# Side-chain chemistry at an antibody interface with Imm1

The site on immunity protein Imm1 of *Amycolatopsis mediterranei* poses a mixed chemical problem. Its strands expose aromatic and aliphatic side chains beside charged ones, and its loops offer polar backbone. A binder must cover the nonpolar surface without burying polar groups that lack a partner.

Target sequence: MVALDIWYRQAGPDNTHPEGATTTVDTVDELNNFIDEVLDETEGYAVPPMIQVAVSGDYNAPVLDVGLGPEYGFIQCLSADGGWSLGDAKCTGHVTYDYMAHAREIPANAEIPLEQVRVAMEQFLTTGTKPKAISWQQPADA

Starting antibody Fv: VH: DVQLQESGPGLVKPSQSLSLTCSVTGYSVTSVGMWNWIRQFPGNKLEWMGYIEYYGRTEYNPSLKNRVSITRDTSKNQFFLKLNSVTAEDTARYYCTRIFMGKAYWGQGTLVTVSA VL: DIVMTQSQKFMSTSVGDRVSITCKASQNIYNFLAWYQQKPGQSPKLLIYSASSRHTGVPDRFTGSGSGTDFTLTINNMKSEDLADYFCQQLASLPWTFGAGTKLELK

In silico complex, binder last:
């Protein structure tokens, strides 16, 4: 089990730190409480938030972009393979998440049920490696 | 405390490449956020050219038709703009910026003139 | 590309006035809008992000409002140091785009 450093919406008037502040979680309860806090804070928002997650102290581990909507989210692994979570492969187009005052558009077929996001994030906390508990899109041929 | 400073040639000949450096002080270019190049034409029009994220992922304005590249040297705390095949229409003041968490920091800009 | 329109290119005003500068997006940008102030010989300075949130150090007399496609920057109690160009920028879709600017002048 590792610790996770999480960047989330810390650009409010009280956050004057130039690099932003992180939250570190190292238990499943802390991780789930953090996710619940984000969902509560953003309830009813037109555009759901996303967070960035790294393994604390391990720069060789993958970094994840994680969307946290009320019913759906997504995961993007920012390692060399650049993989997206795979939801409904028939969905086309893009959906928008709020990345700290600017939008990120993600493929609509990358959205997965929020419960799968939670399971994947728990696995990431446990292993420090790309979660295997969800399906990943295959890289496009070059 | 956070400062960005553009540097590079102020005069570039048509068909050559424009190369600019952004030197960053006060925090690291590997810090979370987007590290952008934005230019301002005569007449004040602003155009976003692209960014590099702290992992090295880039996004570019498609209007630049793949002429643009943005790179970094983390050991020097710098990031760079390269714009190929310039014309007089690329004459502008070029800014480097950092955007993160509802904050934006701008350099003072450097004027680049494209002229024979 | 999302087109950002600032229909007023120039506005004449007086110290103490309430001034409203408008910006219209060609499609829904939610609240992903920033306002910038630029004085001659200076770089743009961020005033407002997320349509209505003031950047650190920006005076209370600057307020941003709107969502979707129609946005307004309001300056209450106009001061001489507020004479500048004002630009909106959308951050909802790449490429990020700017309005053409509104220049605020003394009568």
């Amino acid at each position: 089990m590792v610790a996770l450093d999480i960047w989330y919406r810390q650009a409010g008037p009280d956050n004057t730190h130039p690099e932003g502040a992180t939250t570190t979680v190292d238990t499943v309860d802390e991780l789930n409480n953090f996710i619940d806090e984000v969902l509560d804070e953003t309830e009813g928002y037109a555009v759901p938030p996303m967070i960035q997650v790294a393994v604390s102290g391990d720069y060789n581990a993958p970094v994840l972009d994680v969307g946290l909507g009320p019913e759906y989210g997504f995961i993007q692994c920012l390692s060399a393979d650049g993989g997206w979570s795979l939801g409904d492969a028939k969905c086309t187009g893009h959906v928008t998440y709020d990345y700290m005052a600017h939008a990120r558009e993600i493929p609509a077929n990358a959205e997965i049920p929020l419960e799968q996001v939670r399971v994947a994030m728990e696995q990431f906390l446990t292993t420090g490696t790309k979660p295997k508990a969800i399906s990943w899109q295959q890289p496009a041929d070059a | 405390d956070v400062q960005l400073q553009e540097s590079g040639p102020g005069l570039v000949k048509p068909s050559q490449s424009l190369s600019l450096t952004c030197s960053v002080t006060g925090y690291s270019v590997t810090s979370v956020g987007m590290w952008n190049w934005i230019r301002q034409f005569p007449g004040n029009k602003l155009e976003w050219m692209g960014y590099i994220e702290y992992y090295g992922r880039t996004e570019y304005n498609p209007s630049l038709k793949n002429r643009v590249s943005i790179t970094r040297d983390t050991s020097k705390n710098q990031f760079f703009l390269k714009l190929n095949s310039v014309t007089a229409e690329d004459t502008a003041r070029y800014y480097c910026t950092r955007i993160f968490m509802g904050k934006a920091y701008w350099g003072q800009g450097t004027l680049v003139t494209v002229s024979a | 590309d999302i087109v950002m329109t600032q229909s007023q290119k120039f506005m004449s005003t007086s110290v103490g006035d309430r001034v409203s500068i408008t910006c219209k997006a060609s499609q829904n940008i939610y609240n992903f809008l920033a306002w910038y102030q630029q004085k001659p010989g200076q770089s743009p300075k961020l005033l407002i992000y997320s349509a209505s949130s003031r950047h650190t150090g920006v005076p209370d007399r600057f307020t941003g409002s709107g969502s979707g496609t129609d946005f307004t920057l309001t300056i209450n109690n106009m001061k001489s140091e507020d004479l500048a160009d004002y630009f909106c920028q959308q951050l909802a879709s790449l490429p990020w785009t700017f309005g053409a600017g509104t220049k605020l002048e003394l009568k």

All structures and binding effects here are computed predictions, not experimental measurements. Numbering is sequential along each chain and follows no antibody scheme. Binder residues are labelled VH or VL, and unlabelled residues belong to Imm1. Each mutant is compared with the parent sequence, the best design up to that point.

## The strand around His102

With VL F32W and VL L91F, the binder is predicted to hold the target more loosely. VL Phe32, in CDR-L1, lies against Val47, Thr96, Asp98, Ala101, His102 and Ala103, and tryptophan keeps all but Ala101. VL Phe91 retains the leucine's His102 packing and backbone hydrogen bond with Ala103. VH gains contacts elsewhere, so the loss is not readily explained.

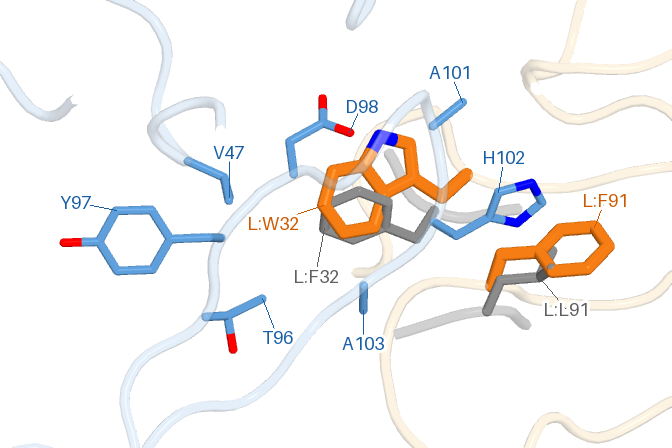
VL F32W and VL L91F near Val47, His102 and Ala103, with old side chains gray, new ones orange and target residues blue. Here and below, any dashes link polar atoms that lie close in one sampled model; the text counts only contacts that most of the models share.

Introduced together, VL Y30A and VL S50Y are a predicted setback for binding. VL Tyr50 hydrogen-bonds to Asp98 and packs against it and Ala101, but VL Ala30 gives up the Val47 contact. The lost nonpolar cover may outweigh the gain.

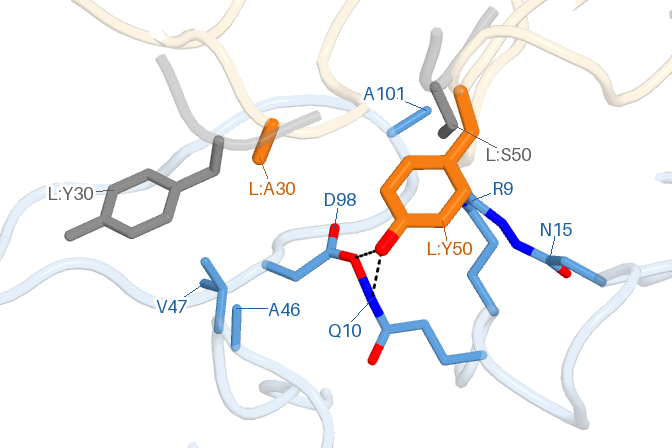
VL S50Y and VL Y30A with Val47, Asp98 and Ala101.

The computed outcome of VH M34V, VH Y51K, VH R98E and VL S93D is a large loss. In the parent sequence, VH Met34 rests against Tyr99 and His102, while the other positions make little or no contact. The mutant cannot be placed reliably, so lost packing and altered charge both remain possible causes.

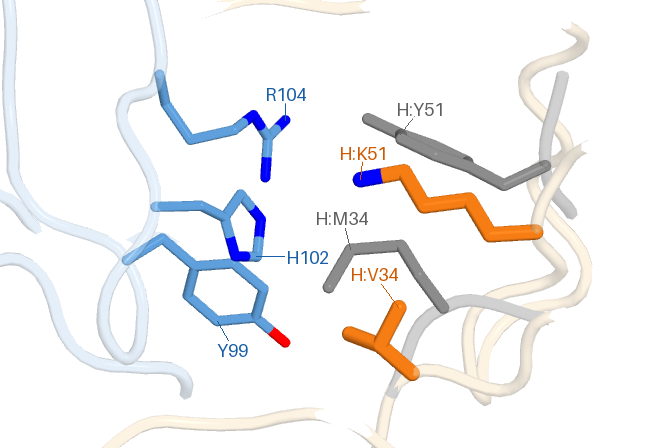
VH M34V and VH Y51K with Tyr99, His102 and Arg104.

For VL F32L with VL W96A, predicted binding goes down sharply, and no dependable complex emerges. Both original rings touch His102, suggesting that aromatic cover matters there.

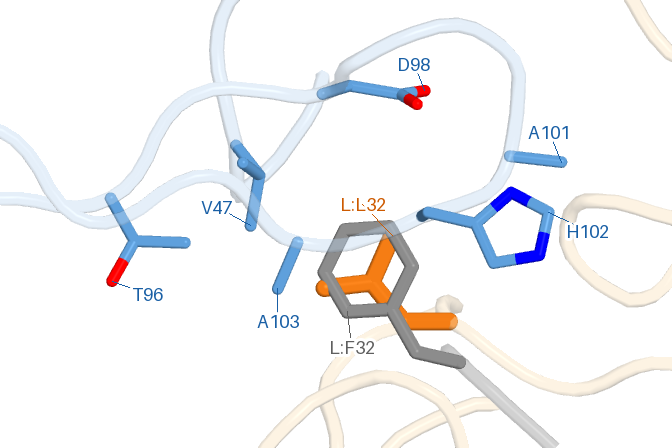
VL F32L with Val47, Asp98 and His102.

## The Gln10–Gly20 loop and neighbouring strands

With VH K103N and VL Y49L, the binder is predicted to hold the target more tightly, and this mutant becomes the parent sequence. Hydrogen bonds from VH Lys103 to the Asn15 backbone and from VL Tyr49 to the Ala11 backbone disappear. VL Leu49, a framework residue, still meets Ala101, and VH Ile99 now reaches His102. These contacts only partly explain the gain.

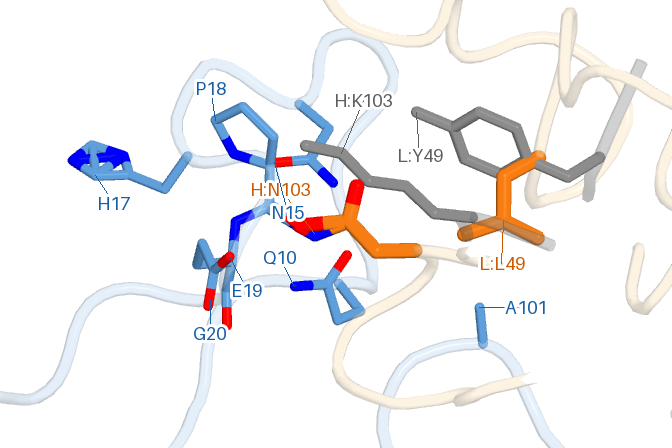
VH K103N and VL Y49L with Asn15, His17, Gly20 and Ala101.

Introduced into this binder, VH Y54W and VL S50T are roughly neutral for predicted binding. VH Trp54 keeps Val63 but loses Gln52, and VL Thr50 sits closer to Ala101. That gain may be offset elsewhere, as VH Ile99 leaves His102 and VH Phe100 leaves Trp7.

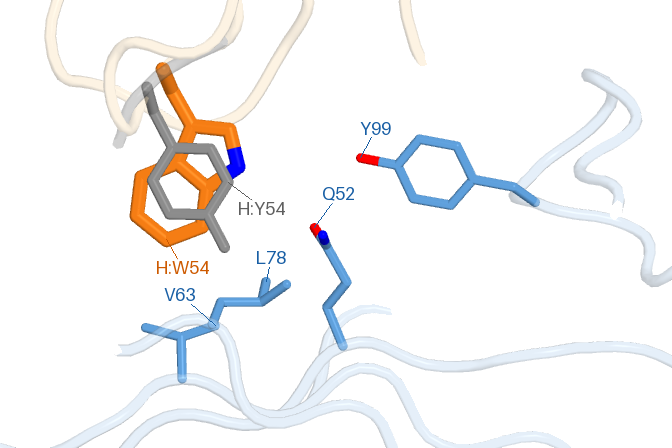
VH Y54W with Gln52, Val63 and Leu78.

The modelled outcome of VH E53K, VH F100Y, VL F32N and VL S50D is a large loss, with no trustworthy binding geometry. VH Glu53 forms a salt bridge with Arg104, which lysine would be expected to repel. Removing the VL Phe32 ring may add to the damage.

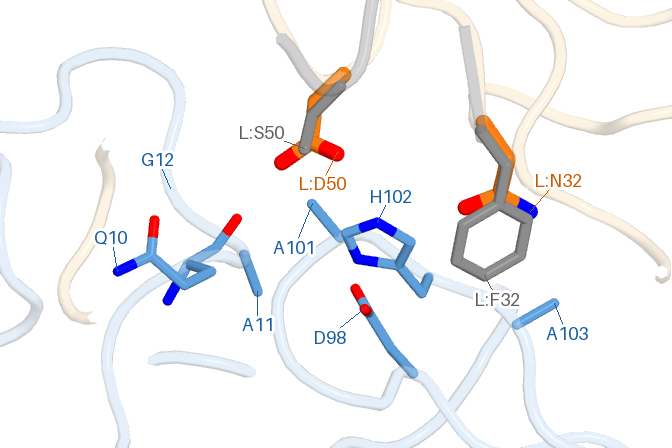
VL F32N and VL S50D near Asp98, Ala101 and His102, with the mutant laid onto the earlier design's pose.

For VH G102D with VL L49K, predicted binding goes down. VH Asp102 packs against Gln10, which glycine only grazes, but VL Lys49 loses the leucine's contact with Ala101. Charged groups may be costly to strip of water here.

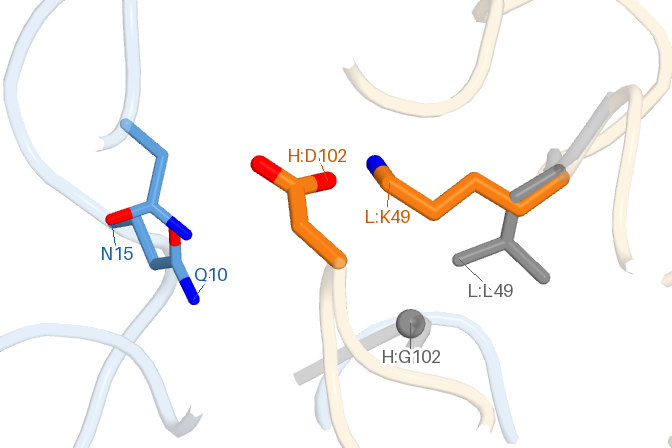
VH G102D and VL L49K near Gln10 and Asn15, with the old binder laid onto the new pose.

With VH V32I, VH Y54S, VH Y55T and VL F32H, the binder is predicted to hold the target far more loosely, and its placement is uncertain. In the parent sequence, VH Val32 touches Trp7, and the VH tyrosines cover Gln52, Val63 and Leu78. Small polar replacements probably leave that patch exposed, while histidine makes the broad contact at VL position 32 more polar.

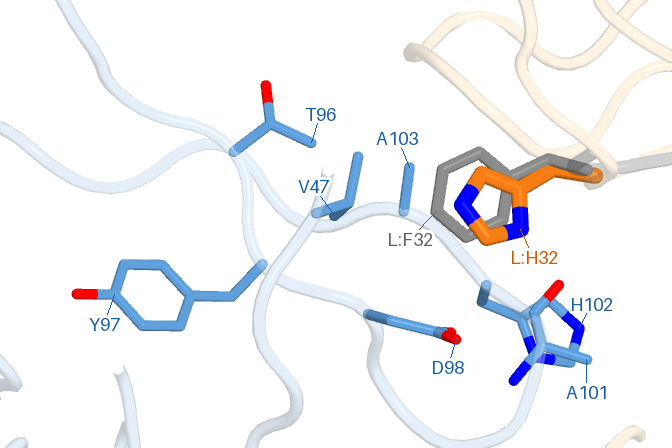
VL F32H with Val47, Asp98 and His102.

Introduced together, VH F100Y and VL L91F are about neutral for predicted binding and are not kept. VH Tyr100 retains Met100 and trades Trp7 for Glu19 and Gly20, hydrogen-bonding to the Gly20 backbone. VL Phe91 again preserves the leucine's contacts, hinting that VL F32W is the costlier change in the first mutant.

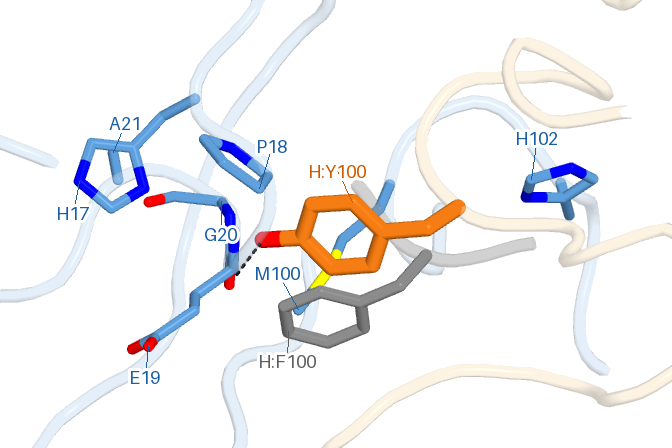
VH F100Y with Glu19, Gly20 and Met100.

The computed outcome of VH Y105N and VL F32L is a large loss, without a reliable complex. VH Tyr105 only brushes Pro18, so removal of the extensively packed VL Phe32 ring is the likelier cause.

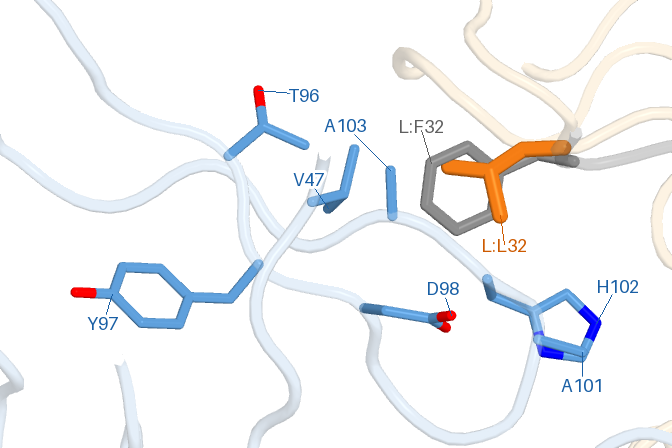
VL F32L with Val47, Ala101, His102 and Ala103.

## The surfaces facing CDR-H2 and CDR-H3

For VH Y54A, Y55W, M101A and N103K, predicted binding goes up, and all four changes enter the parent sequence. VH Trp55 spans Val63 and Leu78, previously shared between the tyrosines, while VH Ala54 makes no lasting contact. VH Ala101 sheds the methionine's broad packing but keeps a backbone hydrogen bond to Asn15. The restored VH Lys103 bonds to the Asn15 backbone and lies against Asn15 and Thr16. No single change can be credited.

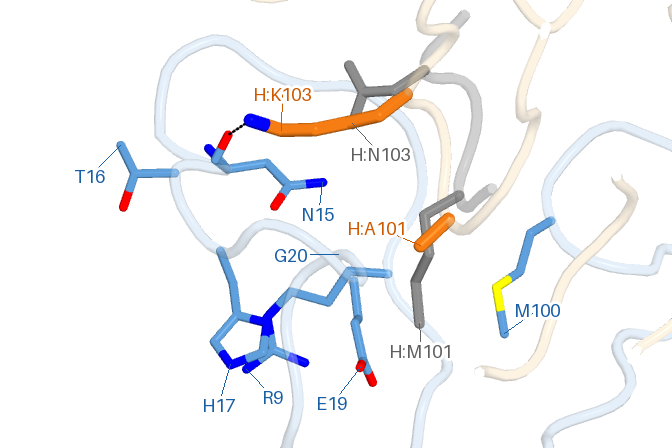
VH M101A and VH N103K with Asn15, Thr16, Gly20 and Met100.

With VH M34G and VH A101M, the binder is predicted to hold the target more loosely. VH Met101 adds packing against Gly20 and Met100, but VH Gly34 cannot reach Tyr99 or His102. Uncovering those rings plausibly costs more than the added contacts return.

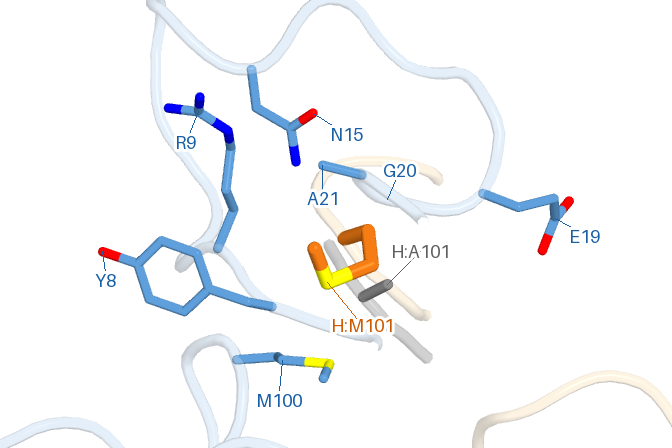
VH A101M with Asn15, Gly20 and Met100.

Introduced together, VH W55L, VH R57Q, VH A101Q and VL L91N are a predicted setback. VH Gln101 hydrogen-bonds to the backbone of Tyr8 and Ala21, VL Asn91 bonds to His102, and VH Gln57 removes a positive charge near Arg104. However, VH Leu55 loses Val63. New hydrogen bonds largely replace bonds to water and may not repay lost nonpolar packing.

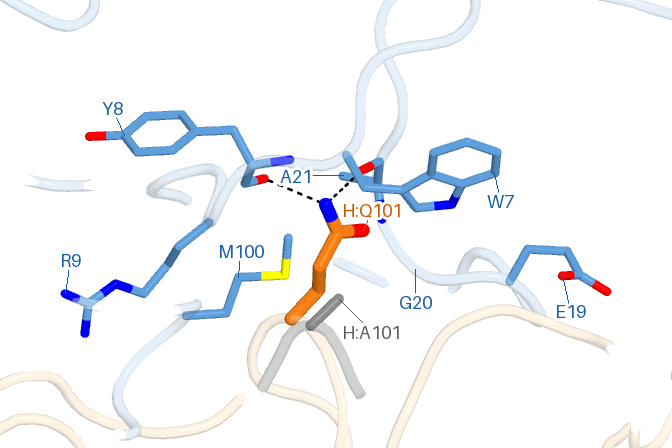
VH A101Q with Tyr8, Gly20, Ala21 and Met100.

The modelled outcome of VH R57K and VL L94I is an improvement, and both changes are carried forward. VH Lys57 remains near the like charge of Arg104 but gains a hydrogen bond to Gln76. VH Val32 now reaches Val63 and VH Trp55 reaches Ser79, although VH Glu53 approaches the similarly charged Asp65. VL position 94 has no stable target contact before or after, so the VH change is the likelier contributor.

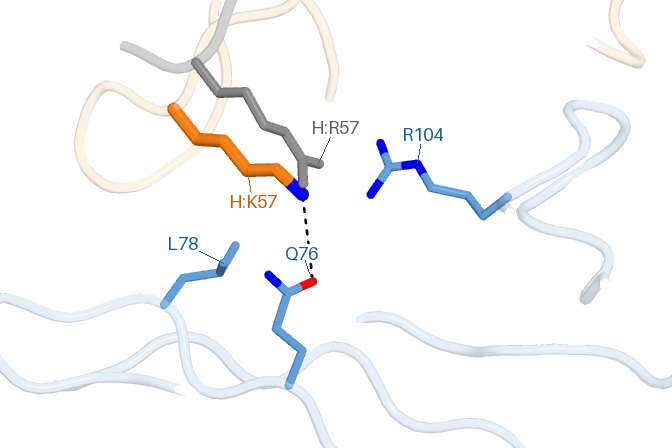
VH R57K with Gln76, Leu78 and Arg104.

For VH V32G, M34G, W55F and A101M, predicted binding goes down steeply. The glycines give up their positions' packing against Trp7, Gln52, Val63, Tyr99 and His102. In the parent sequence, VH Trp55 nestles among Asn60, Ala61, Leu78, Ser79 and Ala80, hydrogen-bonding to the backbone of Ala61 and Leu78. VH Phe55 instead meets Gln76, Gly82 and Gly83, and VH Met101 lands on Asp5 and Trp7, suggesting that the binder has slipped.

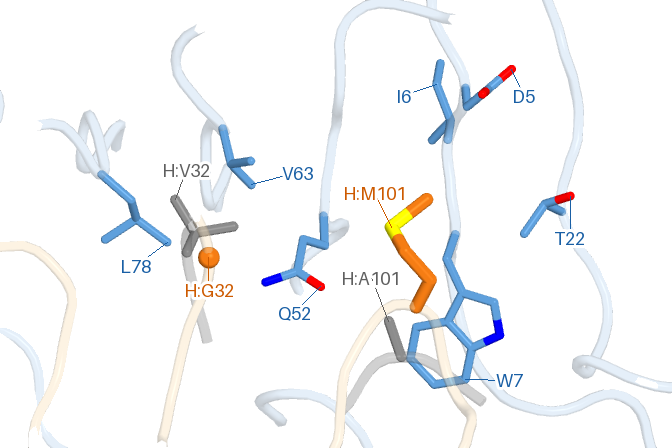
VH A101M and VH V32G near Asp5, Trp7, Gln52 and Leu78, with the old binder laid onto the new pose.

With VH W55F, VH K57Y, VH A101M and VL L49Y, the binder is predicted to hold the target far more loosely. VH Phe55 keeps Leu78 and Ser79 but loses the tryptophan's hydrogen bonds, and VH Tyr57 loses the bond to Gln76. VH Met101 adds packing but forfeits the alanine's backbone bond with Ala11. VL Tyr49 leaves Gln10 and only skims Ala101. These losses probably add up.

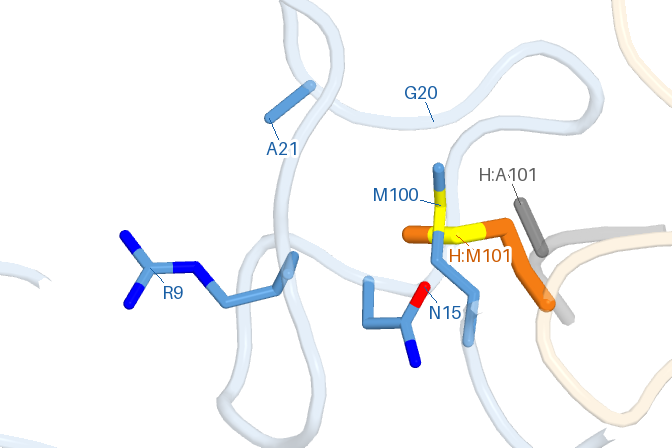
VH A101M near Arg9, Gly20 and Met100, with the old binder laid onto the new pose.

## The whole interface

The best design carries VH Y54A, Y55W, R57K and M101A with VL Y49L and L94I. It is predicted to bind far better than the starting Fv, and its interface is modelled with confidence.

Final sequence: VH: DVQLQESGPGLVKPSQSLSLTCSVTGYSVTSVGMWNWIRQFPGNKLEWMGYIEAWGKTEYNPSLKNRVSITRDTSKNQFFLKLNSVTAEDTARYYCTRIFAGKAYWGQGTLVTVSA VL: DIVMTQSQKFMSTSVGDRVSITCKASQNIYNFLAWYQQKPGQSPKLLILSASSRHTGVPDRFTGSGSGTDFTLTINNMKSEDLADYFCQQLASIPWTFGAGTKLELK

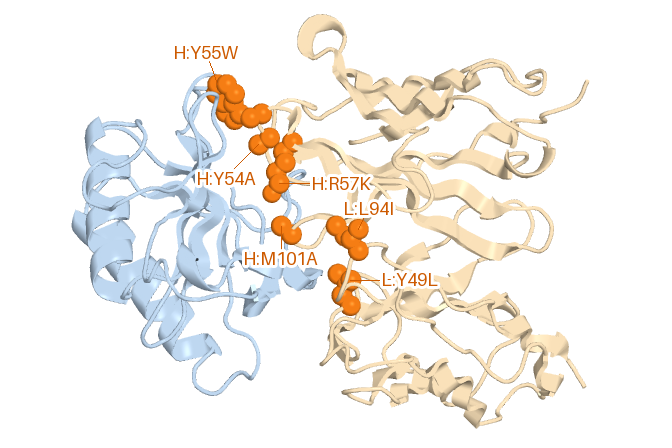
The final complex, with the target pale blue, the binder pale orange and side chains that differ from the start as orange spheres.

Every mutant combines changes, so preferences at single positions are inferences. The predictions favor nonpolar cover around His102 from VL Phe32, VL Trp96, VH Met34 and leucine or phenylalanine at VL position 91. Beside Leu78 they favor VH Trp55, which offers both a broad ring and hydrogen bonding, with a small neighbour at VH position 54. VH Val32 and an aromatic residue at VH position 100 complete the packing, and alanine at VH position 101 and leucine at VL position 49 suit the Gln10–Gly20 loop. The favored polar links join VH Glu53 to Arg104, VH Lys57 to Gln76 and VH Lys103 to the Asn15 backbone.

The predictions disfavor replacing VL Phe32, shrinking VH Met34 or VH Trp55, and enlarging VH Ala101. They also argue against reversing the charge facing Arg104, adding charges beside Gln10 and Ala101, and trading established nonpolar packing for extra hydrogen bonds.